# Reading an antibody interface on a small bacterial domain

## The site and the starting antibody

A phenylalanine on an exposed loop is the most distinctive feature of this site: a greasy aromatic ring with charged residues on either side. It belongs to a bacterial DUF1540 domain-containing protein, the target here. The binder is an antibody Fv, one heavy-chain and one light-chain variable domain. Everything below, structures and outcomes alike, comes from computation; nothing was measured at the bench.

Target sequence: MIKTVIEMPRVSQCEMVGCVYNSKKRCHAKAITVGDFLSPECDTYLPGSAHVTQVKTDAGVGACKVIGCEFNTDYECSPDEVQLGHQDGMVRCLSYQER

Starting design, heavy chain then light chain: VH: EVQLVQSGAEVKKPGASVKVSCKASGYIFTHGSMYWVRQAPGQGLEWIGEIKVGYLITNFNEKFKSRATLTVDTSTSTAYLELSSLRSEDTAVYYCARVDILFYWGQGTLVTVSS VL: DIQMTQSPSSLSASVGDRVTITCKASQNIKNYVAWFQQKPGKAPKGLIYSASNLQSGVPSRFSGSGSGTDFTLTISSLQPEDFATYYCQQFRSYPLTFGQGTKVEIK

Residues are numbered sequentially along each chain. The phenylalanine is target F37. In the starting model, heavy-chain V99, I101 and F103 and light-chain Y49 and F91 all packed against it. Around it, heavy-chain K52 paired with target D36 and E41, heavy-chain D100 with target K65, and light-chain K30 and R92 with target E98. Heavy-chain Y55 reached target E41, C42, Y45, M90 and V91.

Each trial below altered the incumbent, the best design so far.

## The M90 edge and the two flanks

Trial 1 combined I to K at position 57 of the heavy chain (CDR-H2) with Y to M at position 94 of the light chain (CDR-L3). Predicted binding was stronger, and the pair was carried forward. I57 had packed on target G89 and M90; K57 kept only M90. Y94 had packed on target L38, while M94 made no steady contact. Lysine's positive charge may suit the neighborhood of target D88, but the two effects cannot be separated.

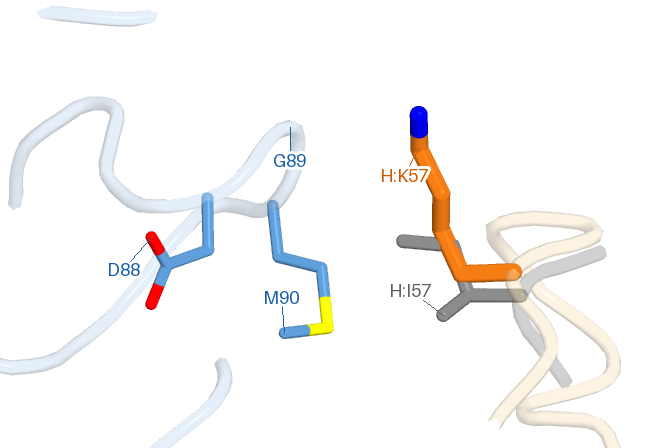
Heavy-chain I57K near target D88, G89 and M90, with the old side chain in gray, the new one in orange and target residues in blue. These views use one predicted model apiece and draw its polar contacts as dashes; some don't hold up in repeat predictions, and the text doesn't count them.

Trial 2 made two replacements: G to Y at position 32 of the heavy chain (CDR-H1) and R to N at position 92 of the light chain. Predicted binding was far weaker, so the incumbent stayed. G32 had only grazed target D43, whereas R92 held a salt bridge with target E98. The variant's pose was too uncertain to read. Asparagine has no charge to pair with E98, which may be part of the loss.

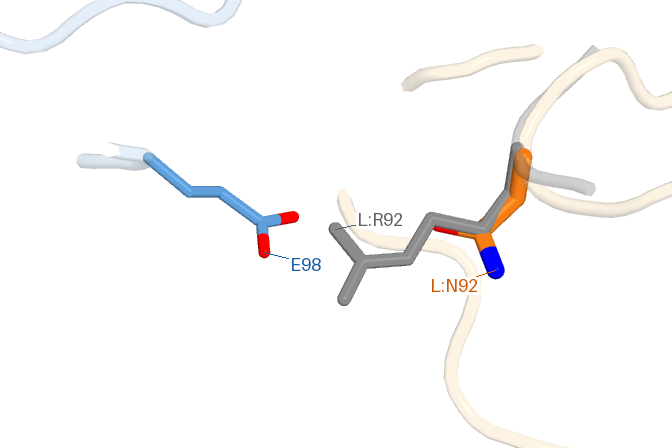
Light-chain R92N, laid onto the earlier design's pose, beside target E98.

Trial 3 paired G to P at heavy-chain position 32 with D to S at heavy-chain position 100 (CDR-H3). This too was predicted to bind far more weakly, and it was dropped. D100 had packed on target K65 and formed a salt bridge with it; G32 again lay at the margin of D43. No dependable pose emerged for the variant. Uncharged serine cannot replace the salt bridge, a likely contributor, though proline's share is unknown.

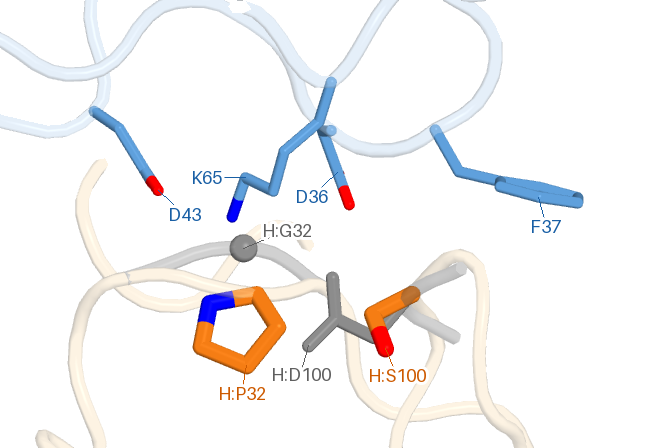
Heavy-chain G32P and D100S, with target D36, F37, D43 and K65.

## Beside F37 and over D43

Trial 4 moved to the light chain, with S to T at position 50 (CDR-L2) and L to I at position 96 (CDR-L3). Predicted binding was about the same, and the incumbent was kept. S50 had brushed target F37 and I67; T50 packed on both. Position 96 had no steady target contact before or after. The extra packing from a slightly larger side chain apparently brought little.

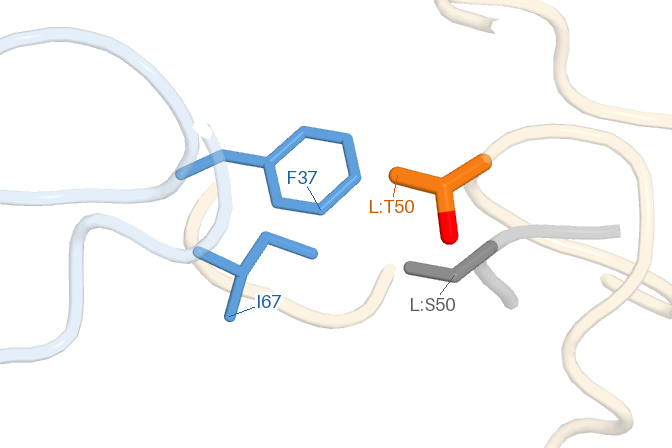
Light-chain S50T near target F37 and I67.

Trial 5 was a single replacement, G to L at position 54 of the heavy chain (CDR-H2). Predicted binding was stronger, and L54 joined the incumbent. The glycine had only skimmed target Y45, while the leucine packed on target D43. Heavy-chain H31 lost its hydrogen bond to the D43 backbone in the process. The larger side chain probably repaid that loss by covering more of the target.

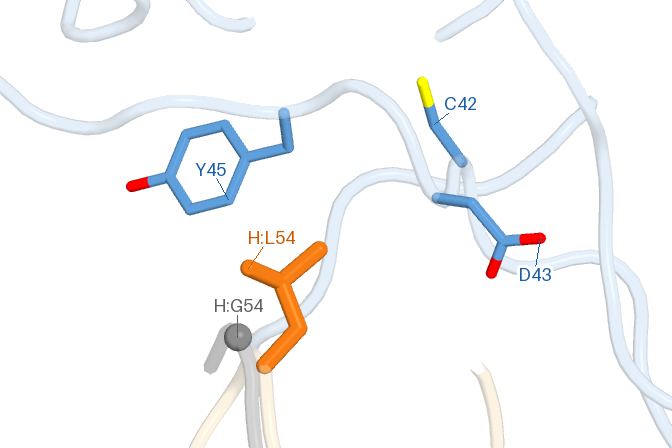
Heavy-chain G54L near target C42, D43 and Y45.

Trial 6 returned to light-chain position 50, this time with S to Y alone. Predicted binding was essentially unchanged, and the serine remained in the incumbent. Y50 packed on target F37 and I67, where S50 had lightly met only I67, and heavy-chain S33 gained a hydrogen bond to target D36. Those added contacts did not translate into a predicted gain, and the model does not show why.

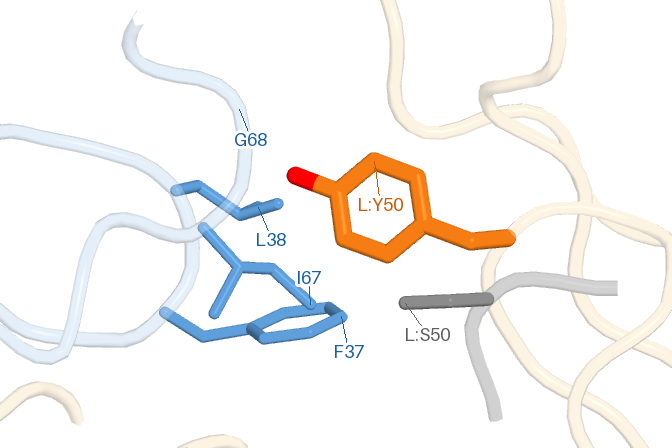
Light-chain S50Y near target F37, L38, I67 and G68.

## The charged borders

Trial 7 joined K to H at heavy-chain position 57 with R to P at light-chain position 92. Predicted binding was far weaker, leaving the incumbent in place. K57 had packed on target M90 and hydrogen-bonded to the backbone of D88, and R92 had its salt bridge with target E98. The new pose could not be trusted. Proline, like the asparagine tried earlier, offers E98 no charge, which may explain some of the drop.

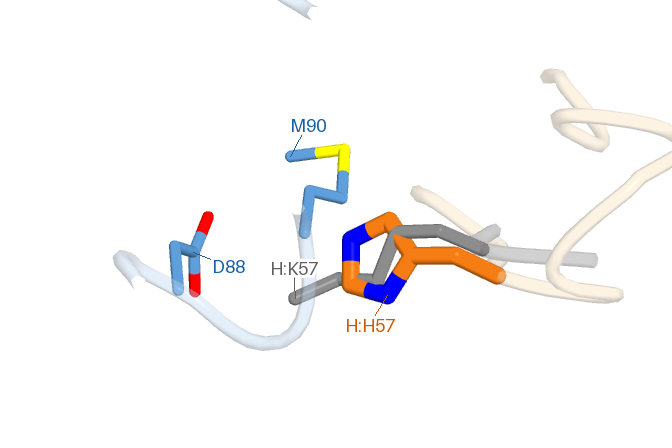
Heavy-chain K57H, laid onto the earlier design's pose, near target D88 and M90.

Trial 8 placed two glutamates side by side in CDR-H2: L to E at position 54 and Y to E at position 55 of the heavy chain. The result was far weaker predicted binding, and neither was kept. L54 had packed on target D43; Y55 had packed on target E41, Y45, M90 and V91 and hydrogen-bonded to the backbone of C42 and V91. No reliable pose was found. Negative charges beside acidic D43 and E41 would be expected to repel.

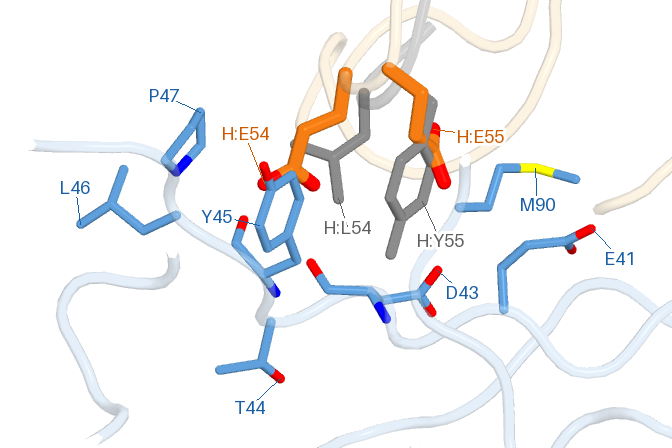
Heavy-chain L54E and Y55E, laid onto the earlier design's pose, around target E41, D43, Y45 and M90.

Trial 9 combined D to S at heavy-chain position 100 with K to T at light-chain position 30 (CDR-L1). Predicted binding was weaker, though not drastically so, and the incumbent stood. S100 lost the salt bridge with target K65 and merely grazed F37. T30 made no steady contact, whereas K30 had paired with target E98 and hydrogen-bonded to the backbone of R99. Losing two opposite-charge pairs plausibly explains the decline, without showing which mattered more.

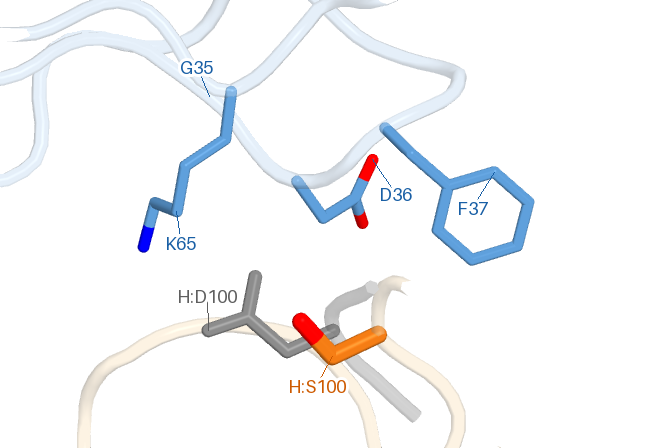
Heavy-chain D100S near target G35, D36, F37 and K65.

## The F37–L38 patch and its neighbors

Trial 10 brought D to P at heavy-chain position 100 and F to D at light-chain position 91 (CDR-L3). Predicted binding was far weaker, and the change was discarded. D100 had its salt bridge with target K65, and F91 packed on target F37 and L38. The altered complex gave no pose worth interpreting. A charged aspartate is a poor match for two hydrophobic neighbors, one probable reason among others.

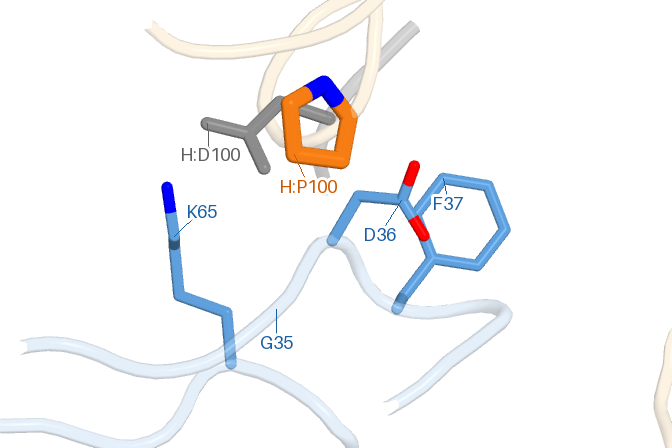
Heavy-chain D100P, laid onto the earlier design's pose, near target G35, D36, F37 and K65.

Trial 11 tested G to S at position 32 together with Y to N at position 55, both in the heavy chain. Predicted binding fell far below the incumbent's, which was retained. G32 had barely met target D36 and D43, whereas Y55 made the broad set of contacts described above. The variant's placement was unclear. Asparagine lacks tyrosine's aromatic ring, so lost packing may have contributed, but serine at 32 came along too.

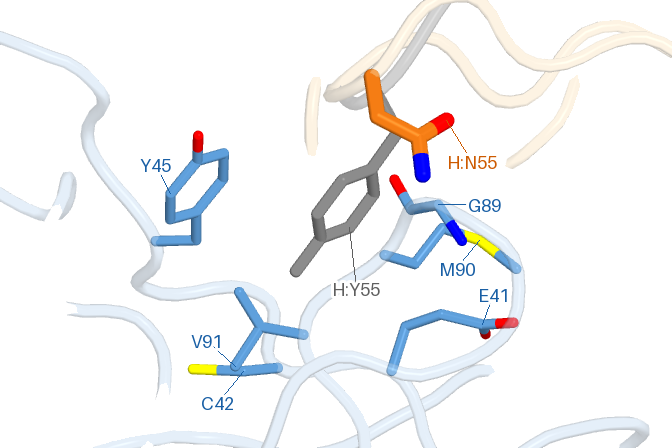
Heavy-chain Y55N, laid onto the earlier design's pose, near target E41, C42, Y45, G89, M90 and V91.

Trial 12 changed Y to H at position 35 (CDR-H1) and L to F at position 54, again both in the heavy chain. Predicted binding was far weaker, and the incumbent went on unchanged. Y35 had no steady target contact, and L54 packed on target D43. With no trustworthy pose for the variant, these contacts do not explain so large a loss, nor can it be assigned to either replacement.

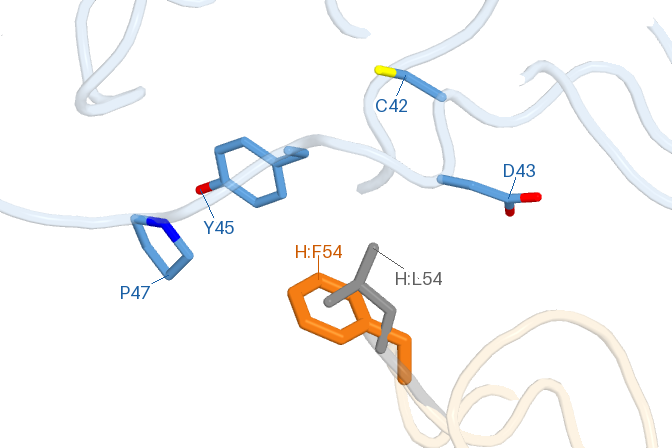
Heavy-chain L54F near target C42, D43, Y45 and P47.

## The G68–E98 side and the Y55 contact

Trial 13 put Y to R at position 32 (CDR-L1) and S to Y at position 50 in the light chain. Predicted binding was stronger, and both were carried forward. Y32 had only skimmed target G68 and E98; R32 packed on both, formed a salt bridge with E98 and hydrogen-bonded to the backbone of G68 and R99. Y50 packed on target F37, I67 and G68 and hydrogen-bonded to the F37 backbone. Heavy-chain Y35 and V99 also gained packing on target L38, while K57 lost its hydrogen bond to D88. Since S50Y alone had changed little, arginine's charge opposite E98, or the combination, probably mattered.

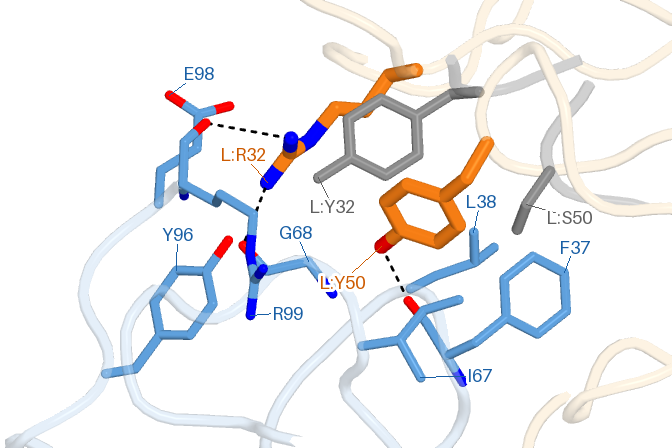
Light-chain Y32R and S50Y near target F37, I67, G68, E98 and R99.

Trial 14 made one replacement, Y to V at heavy-chain position 55. Predicted binding was far weaker, so tyrosine stayed. With no partner change, the loss belongs to this position. Valine is hydrophobic but smaller, with neither an aromatic ring nor a hydroxyl, and probably could not replace tyrosine's packing and hydrogen bonds.

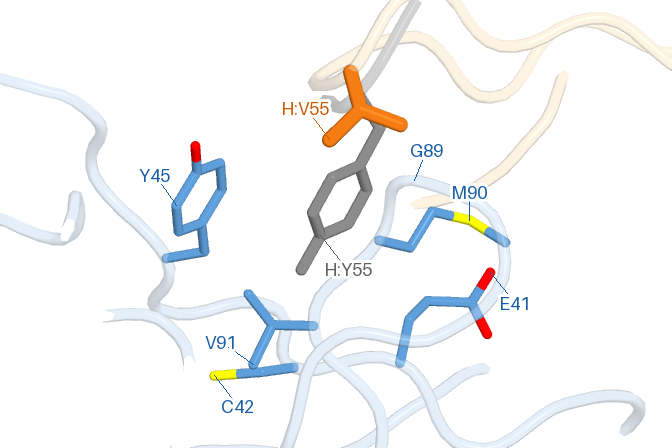
Heavy-chain Y55V, laid onto the earlier design's pose, near target E41, C42, Y45, G89, M90 and V91.

Trial 15 tried Y to S at the same heavy-chain position 55, also alone. Again predicted binding was far weaker, and the incumbent held. Serine has a hydroxyl but no ring, which suggests that polarity without aromatic bulk is not enough here. The variant's own pose was too doubtful to add detail.

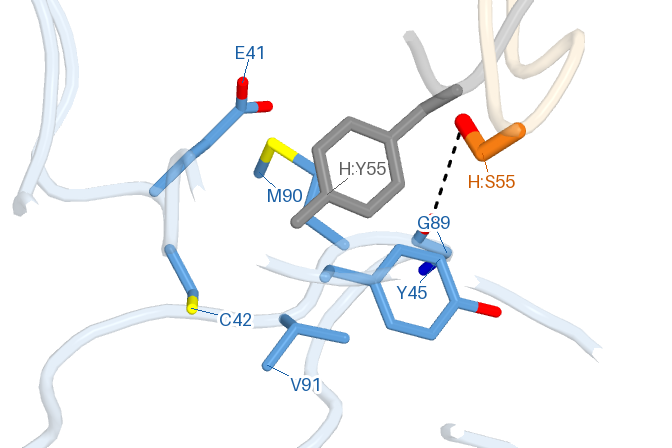
Heavy-chain Y55S near target E41, C42, Y45, G89, M90 and V91.

Trial 16 combined Y to V at heavy-chain position 35 with Y to F at light-chain position 50. Predicted binding was about the same, and the incumbent was not replaced. V35 lost the contact with target L38. F50 kept its packing on target F37, I67 and G68 but, lacking a hydroxyl, lost the hydrogen bond to the F37 backbone. Neither lost contact seems critical, unless the two effects offset each other.

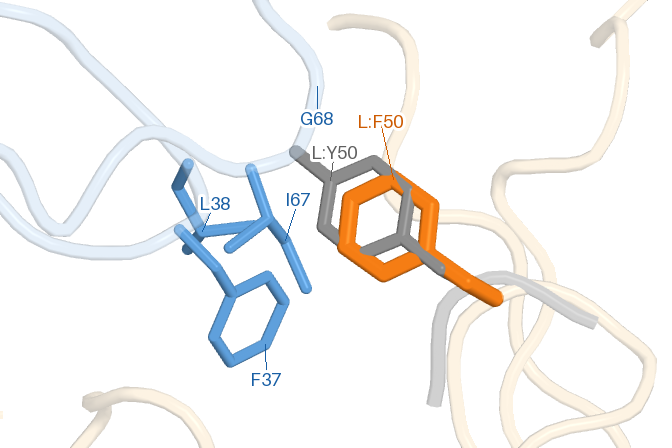
Light-chain Y50F near target F37, L38, I67 and G68.

## The resulting design

The best design was the one from trial 13, carrying heavy-chain G54L and I57K and light-chain Y32R, S50Y and Y94M. Its predicted binding was far stronger than the starting antibody's, with moderate confidence in the modelled interface.

Final design, heavy chain then light chain: VH: EVQLVQSGAEVKKPGASVKVSCKASGYIFTHGSMYWVRQAPGQGLEWIGEIKVLYLKTNFNEKFKSRATLTVDTSTSTAYLELSSLRSEDTAVYYCARVDILFYWGQGTLVTVSS VL: DIQMTQSPSSLSASVGDRVTITCKASQNIKNRVAWFQQKPGKAPKGLIYYASNLQSGVPSRFSGSGSGTDFTLTISSLQPEDFATYYCQQFRSMPLTFGQGTKVEIK

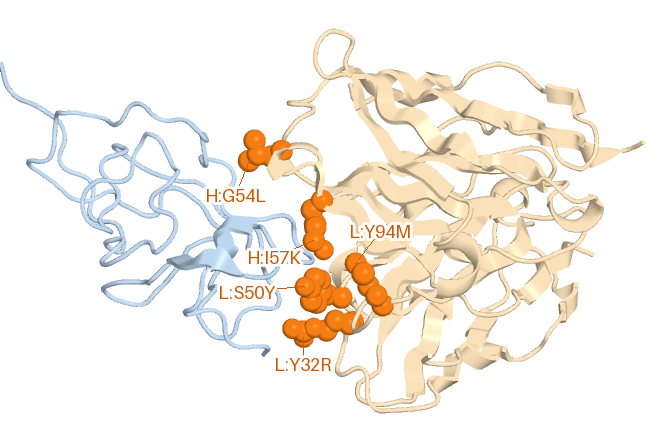
The whole final complex, with the target in pale blue, the binder in pale orange and the side chains that differ from the start as orange spheres.

## What this target wants from a binder

The predictions favor tyrosine at heavy-chain position 55 above all. Valine and serine each failed there alone, and glutamate and asparagine failed in company. Next to it, leucine at 54 helped on its own; glutamate and phenylalanine there appeared only in losing pairs.

They also favor charges opposite the target's own: an acid at heavy-chain 100 facing K65, and bases at light-chain 30, 32 and 92 facing E98. Every trial that removed one of these charges lost, but always alongside another replacement, so their individual weights remain open. Lysine at heavy-chain 57 is a reasonable choice on similar, less certain grounds.

Around F37 and L38, hydrophobic and aromatic side chains are favored, and an acid at light-chain 91 looks unwise. Light-chain position 50 is forgiving: threonine, tyrosine and phenylalanine were all tolerated. Heavy-chain G32 is best left alone, since tyrosine, proline and serine there all accompanied large losses, though never by themselves. The main thing to avoid is adding negative charge beside D43 and E41.